Mutations in a nanobody against a Novosphingobium PilZ domain-containing protein

Target, a PilZ domain-containing protein from Novosphingobium: MTTKSPQDIYELAAQEDRSAIRQRISIPAGFRASGTKGFQTAVRDLSLSGFSATAISRIPPRTMCWLTLPEMEALPARVIWWEDGLVGCAFEQLLNPTVLETVLARWRSQGSAPGN

Starting nanobody, numbered sequentially along the chain: QVQLQESGGGLVQAGGSLRLSCAASGITSGILNVAWYRQTPGKQRERIAIIHIFGRIKYVDSVKGRFTISRDDAKNTMYLQMNSLIPEDTAVYYCNLLQLEDSDFGEFWGRGTQVTVSS

This is the structural model for those sequences.
């Protein structure tokens, strides 16, 4: 029995209606979890409150970490989740809105779709 | 203090649908995760759907394609749309919220709502 699931259509619509920052981004960044050497990665989501980045190895929730965006000092954060090769983190303090806009403007112009 | 209240549970025939709602009050800072769990007697509570920060959604395999989690931030309410229900979905359903607090996370649970799927 094959029926087109309303759940599939609803899920796609919900994902597209979520968050003001729905464009796919790839910002080169340094990421370091507490007690580790750190590595270069790509930020996939970025907002005032946090970020997600590619991380092949699992990083436990609540781990202290630091994100270094291009030409910026390291930003302290906490790991919230790791799933499917992606780590999601919350900044210890909200990012400065002007800093966020500057970063997004630089890397959004290199992306395929505008934000908002 | 954050308080969560589920609604929308009840008795439904197999193949039917229900929509669960979870109204949140007392939100004072950023919401990190919202999730639905379920529990049958004698078993551990199981996370079945979650919206991570940035809107990434995950489901356990047993509900994939049938259940949809969503949220309405303007109403501080999250939802679980449950379609094609089967008797194995019978359980108490709980909403769960993780909120950023000072230097740690605050985790909050609703009281639960019973869903019973009859054959």
């Amino acid at each position: 029995m094959t029926t087109k699931s309303p759940q599939d259509i609803y899920e796609l619509a919900a994902q597209e209606d979520r968050s003001a920052i729905r464009q796919r981004i790839s910002i080169p960044a340094g990421f370091r979890a507490s007690g580790t050497k750190g590595f270069q990665t790509a930020v996939r989501d970025l907002s005032l409150s946090g970020f997600s980045a590619t991380a092949i190895s699992r990083i436990p929730p609540r781990t202290m970490c630091w994100l270094t965006l291009p030409e910026m000092e390291a930003l302290p954060a906490r790991v919230i989740w790791w799933e499917d090769g992606l780590v999601g983190c919350a900044f210890e303090q909200l990012l400065n809105p002007t800093v966020l806009e500057t970063v997004l403007a630089r890397w959004r112009s290199q992306g395929s779709a505008p934000g908002n | 203090q954050v308080q969560l209240q589920e609604s929308g549970g009840g008795l439904v025939q197999a193949g039917g649908s229900l929509r669960l709602s979870c109204a949140a009050s007392g939100i004072t800072s950023g919401i990190l995760n919202v999730a639905w769990y379920r529990q049958t007697p004698g078993k551990q509570r199981e996370r079945i759907a979650i919206i991570h920060i940035f809107g990434r959604i995950k489901y356990v395999d047993s509900v994939k394609g049938r259940f949809t989690i969503s949220r309405d931030d303007a109403k501080n309410t999250m939802y679980l749309q449950m379609n094609s229900l089967i008797p194995e979905d019978t359980a108490v359903y709980y909403c769960n919220l993780l909120q950023l607090e000072d230097s740690d996370f605050g985790e909050f649970w609703g009281r639960g709502t019973q869903v019973t799927v009859s054959s």

Every structure and effect on binding described here was predicted by computation, not measured.

1. S103G, in CDR3 of the nanobody, left predicted affinity about the same. The serine had only grazed target R78, and the glycine grazed R78 and E92. In a shifted pose, binder F54 met target S47 and binder L100 met target E92, while polar links to target E83 and D84 were lost. These changes may have offset each other, and the starting design remained the parent.

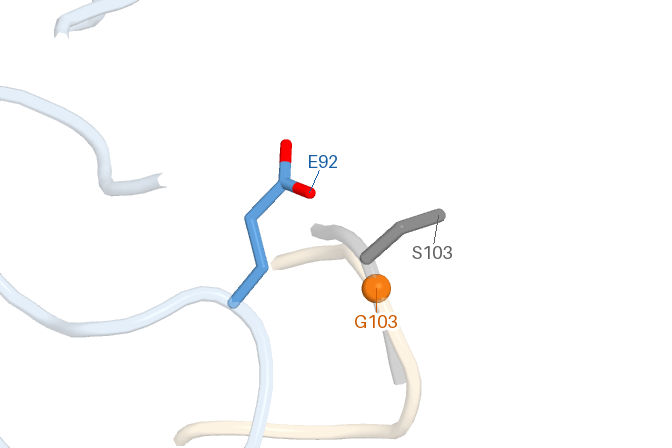
S103G near target E92, with the old binder laid onto the new pose, the old side chain in gray, the new residue in orange and the target in blue. Each close-up shows one of several predicted models, with close polar atoms joined by dashes; the description keeps to bonds found in a majority of the models.

2. The CDR2 variant R56Y was predicted to bind more tightly. Arginine had formed a salt bridge with target D45 and rested against W81 and L86. Tyrosine kept these partners, now hydrogen-bonding to D45 and lying against it, and a shift brought binder F54 onto target S47. A ring tipped with a hydroxyl probably suited this partly nonpolar, partly acidic patch. The variant became the parent.

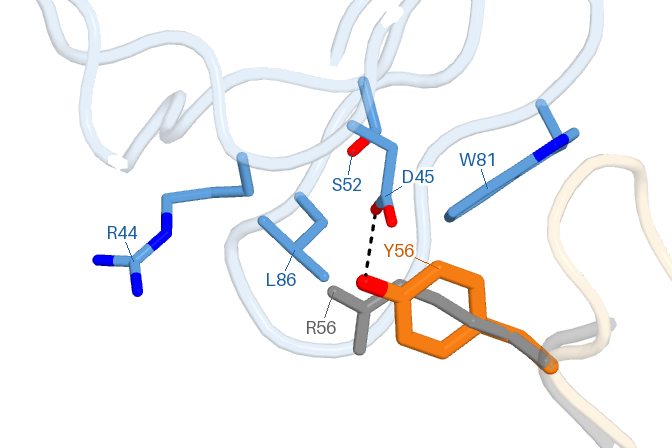
R56Y among target R44, D45, S52, W81 and L86.

3. N33V, in CDR1, ranked worse and was discarded. The asparagine had made only glancing contact with target I80 and W81. With valine, the complex could not be modelled reliably, so no new contacts were available to explain the result.

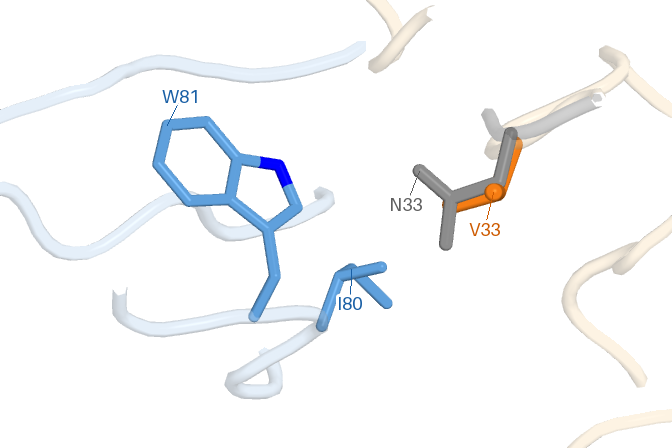
N33V beside target I80 and W81.

4. The CDR3 mutation E101Y was predicted to be harmless, with no benefit either. Glutamate had just reached target E92, and tyrosine found no lasting partner, which suggested a peripheral position. The pose moved and binder S103 gained a hydrogen bond to the backbone of target E92, but the parent was retained.

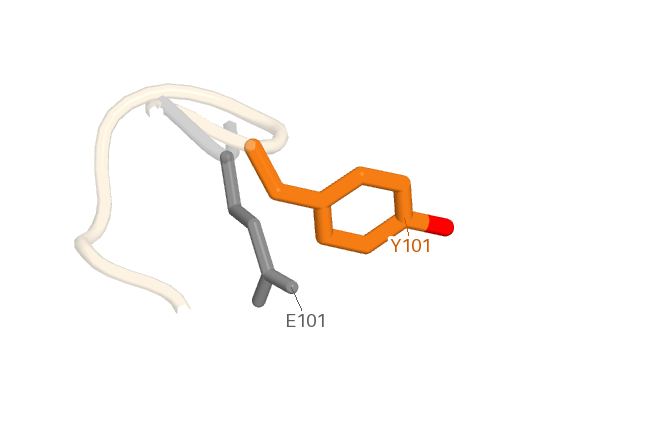
E101Y, with the old binder laid onto the new pose and no target residue close enough to draw.

5. With Y56S, predicted affinity was lower. Serine gave up the tyrosine's hydrogen bond to target D45 and its packing against D45, W81 and L86, presumably because it was too short. As the pose shifted, binder F54 also left target D45 and S47, and new contacts by binder L32 and I53 evidently did not compensate. Tyrosine stayed.

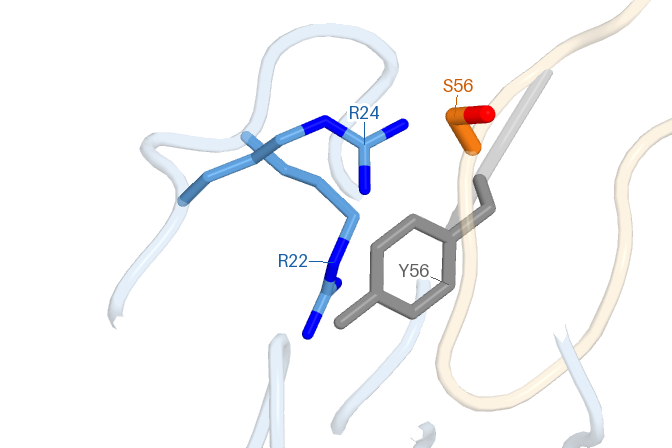
Y56S near target R22 and R24, with the old binder laid onto the new pose.

6. G30I, in CDR1, brought a predicted gain. Glycine had made no stable contact, whereas isoleucine lay against Y10 and A13 on a target helix. The pose adjusted, and binder F105 reached target V79. Covering unused nonpolar surface was the likely benefit, and G30I joined R56Y in the parent.

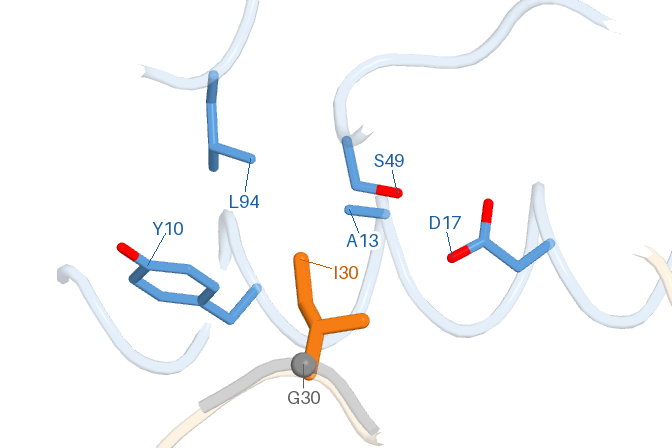
G30I with target Y10, A13, D17, S49 and L94, the old binder laid onto the new pose.

7. The variant N33F was predicted to bind more weakly and was dropped. Phenylalanine pressed against target I80, which asparagine had only brushed, but binder H52 lost its packing with target E83, as did binder I53 with target W81. Since valine had also been unfavorable, the asparagine may have supported the neighboring loops in a way these hydrophobic residues could not.

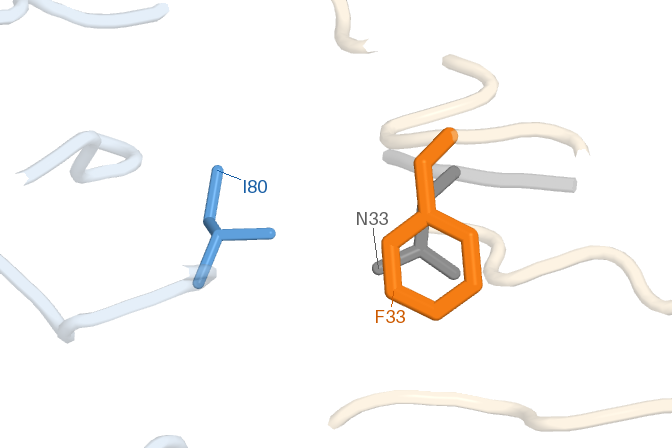
N33F next to target I80.

8. F54H in CDR2 and D104N in CDR3, made together, ranked worse. Phenylalanine had covered target D45, S47, G50, F51 and S52; histidine kept only G50 and F51, with a hydrogen bond to the F51 backbone. At binder position 104, a salt bridge to target R62 became a hydrogen bond, and binder Y56 also lost its hold on target D45. This variant alone could not assign the cost to either mutation, and neither was kept.

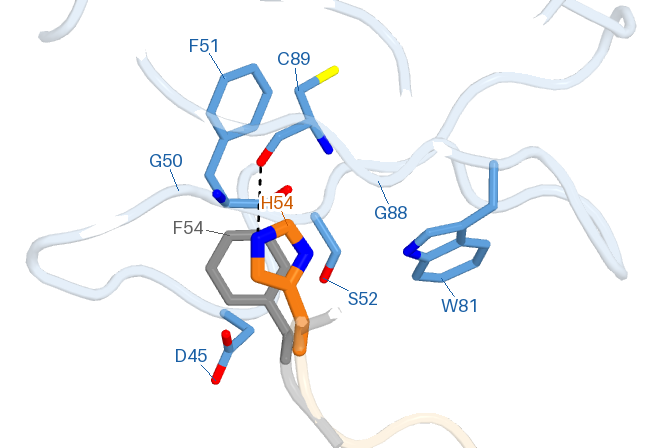
F54H among target D45, G50, F51, S52 and W81, with the old binder laid onto the new pose.

9. F105Y, in CDR3, was predicted to be harmful. Phenylalanine had nestled against target R62, R78, V79 and I80, but tyrosine retained only R62. The pose shifted, rearranging the contacts of binder I53 and F54. The added hydroxyl may have been too bulky or too polar for the site, and the parent kept phenylalanine.

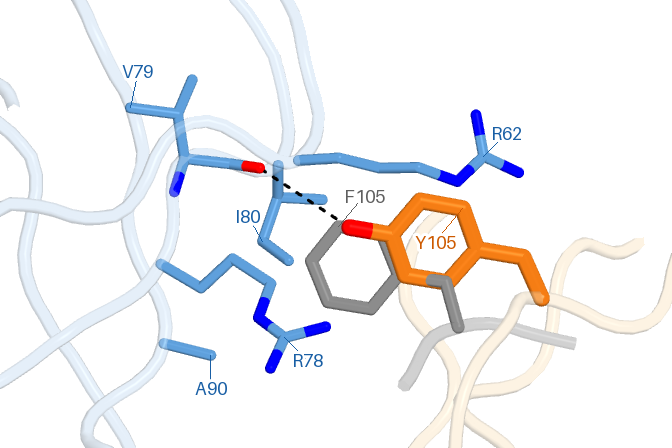
F105Y with target R62, R78, V79, I80 and A90.

10. I53L, in CDR2, ranked level with the parent and was not adopted. Isoleucine had sat against target D17, I80 and W81, while leucine only skimmed I80, W81 and C89. The isoleucine's closer fit therefore appeared to contribute little.

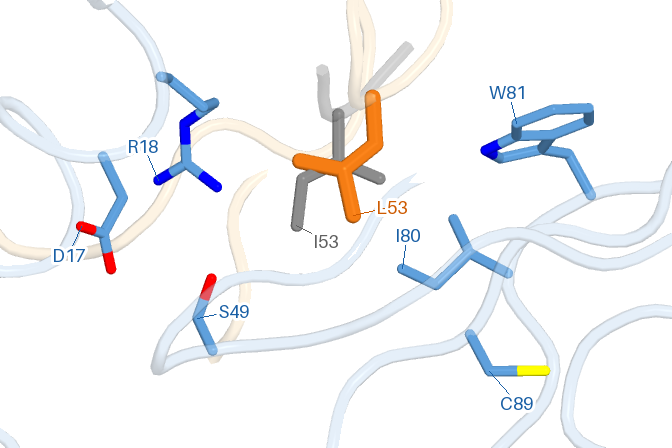
I53L near target D17, I80, W81 and C89.

11. The paired CDR2 mutations H52R and I53Q produced a large predicted gain. Arginine preserved the histidine's packing against target W81 and E83 and replaced its hydrogen bond to E83 with a salt bridge. Glutamine, like isoleucine, touched target I80, but exchanged packing with D17 and W81 for hydrogen bonds to W81 and the backbone of C89. Salt bridges also appeared between binder K58 and target E83, and between binder D104 and target R78, although binder F54 and F105 lost some packing. Better matching of charges and polar groups probably underlay the gain, but neither mutation was tested alone. Both entered the parent.

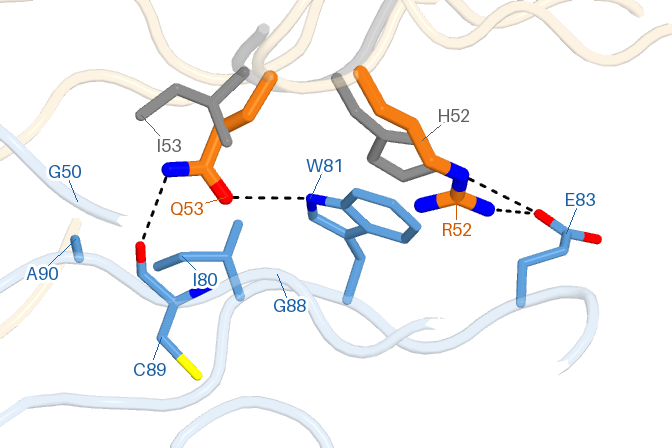
H52R and I53Q among target I80, W81, E83 and C89.

12. F54H, now on its own, was predicted to bind far more weakly and was rejected. Phenylalanine had contacted target R22, D45, F51 and S52, with its backbone hydrogen-bonded to R22. Histidine held only D45. Next to it, binder Q53 lost target I80, W81 and C89 and bonded to S49 instead. The smaller, more polar ring thus seemed to unsettle its neighbor as well as its own site.

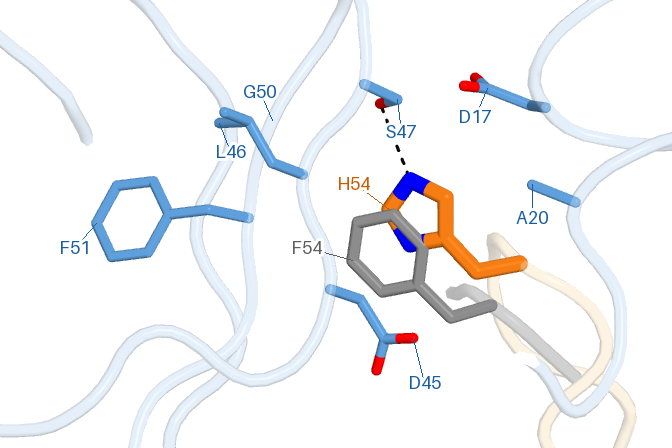
F54H with target D17, D45, S47, G50 and F51.

13. D104N alone made no appreciable difference to predicted affinity, and the parent stood. The salt bridges to target R62 and R78 disappeared, but asparagine hydrogen-bonded to R62 and still leaned on R78. The charge appeared dispensable, which pointed to F54H as the likelier cause of the loss in variant 8, although that variant had a different parent.

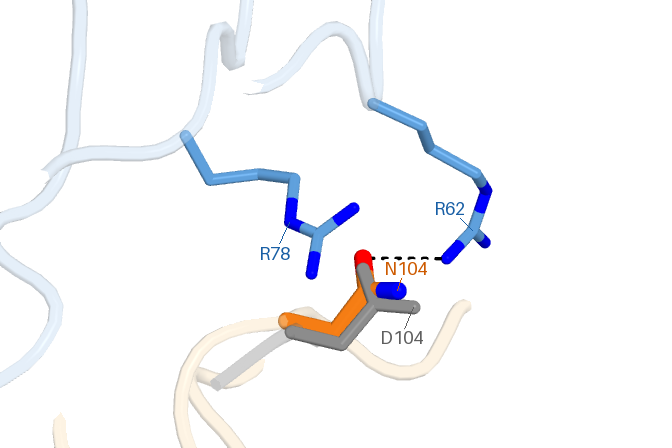
D104N beside target R62 and R78.

14. The CDR1 mutation S29N was predicted to be neutral and was not carried forward. Serine had lightly touched target Y10, and asparagine made no persistent contact, as might be expected at the rim of an interface. Binder F54 lost its packing against target R22 without evident cost.

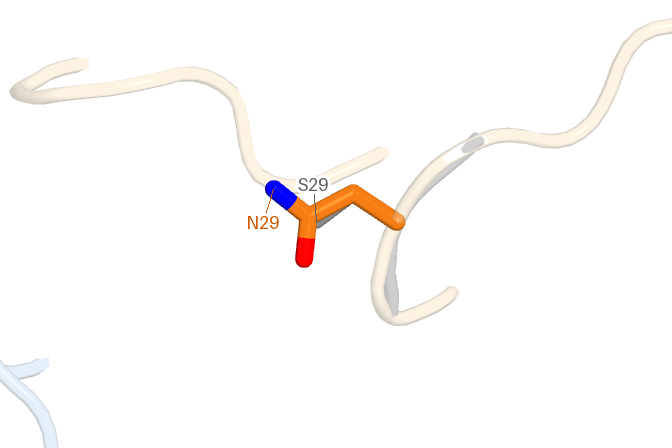
S29N, with the old binder laid onto the new pose and no target residue near enough to show.

15. F54P ranked far worse and was set aside. Proline touched target D45, G50 and F51, but lost S52 and R22, including the backbone hydrogen bond. The pose shifted, taking binder I30 off target A13 and A14 and binder Q53 off target I80. Proline lacks an aromatic face and constrains the backbone, and either property could have mattered.

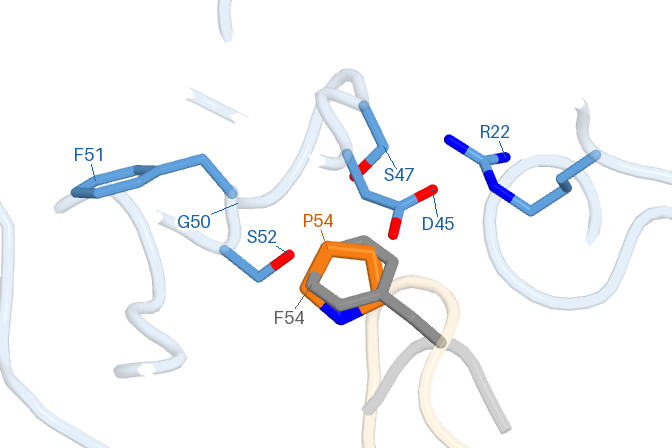
F54P among target R22, D45, S47, G50, F51 and S52.

16. For F54L, predicted affinity was much lower, and the parent was kept. Leucine maintained contact with target D45, F51 and S52 but lost R22, while binder Q53 lost its packing with target I80 and its hydrogen bond to W81. Taken with histidine and proline, this suggested that neither hydrophobicity nor a ring was sufficient, and that the site favored a large, flat, nonpolar side chain.

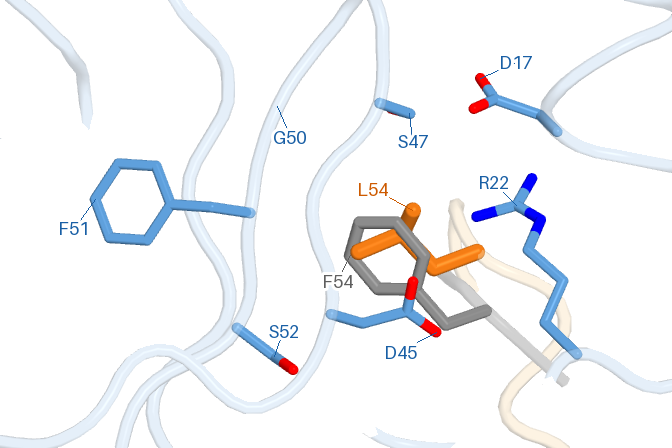
F54L with target R22, D45, S47, G50, F51 and S52.

The best design carried G30I, H52R, I53Q and R56Y, and was predicted to bind far more tightly than the starting nanobody. Its sequence was: QVQLQESGGGLVQAGGSLRLSCAASGITSIILNVAWYRQTPGKQRERIAIIRQFGYIKYVDSVKGRFTISRDDAKNTMYLQMNSLIPEDTAVYYCNLLQLEDSDFGEFWGRGTQVTVSS

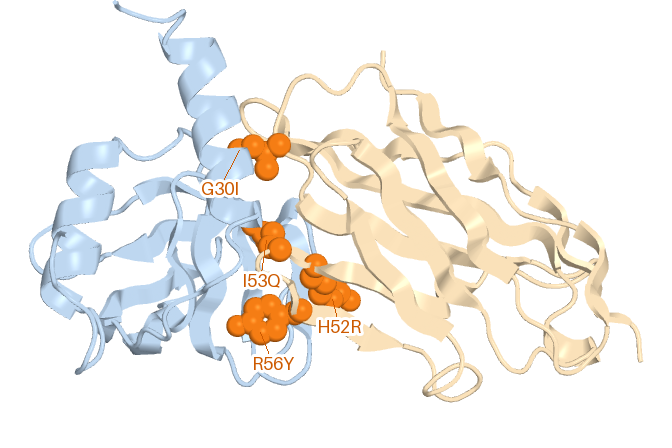
The final complex, with the target in pale blue, the binder in pale orange and the side chains that differ from the start as orange spheres.

Against this target, the predictions favored an interface centered on CDR2. They preferred phenylalanine at binder position 54, against target R22, D45, F51 and S52, and tyrosine at 56, spanning target D45, W81 and L86. Arginine at 52 and glutamine at 53 were favored as a pair, offering a positive charge to target E83 and hydrogen bonds to target W81 and the C89 backbone. Binder R47 and K58 also met the acidic E83 and D84 patch, though neither was varied.

Outside CDR2, the predictions favored nonpolar side chains at binder position 30, where isoleucine covered the target helix at Y10, A13 and A14, and at 105, where phenylalanine lay against target R62 and I80. The mutations tried at binder positions 29, 101, 103 and 104 mattered little. The changes to avoid, by these predictions, were histidine, proline or leucine at 54, shortening 56 to serine, adding a hydroxyl at 105, and replacing N33 with hydrophobic valine or phenylalanine.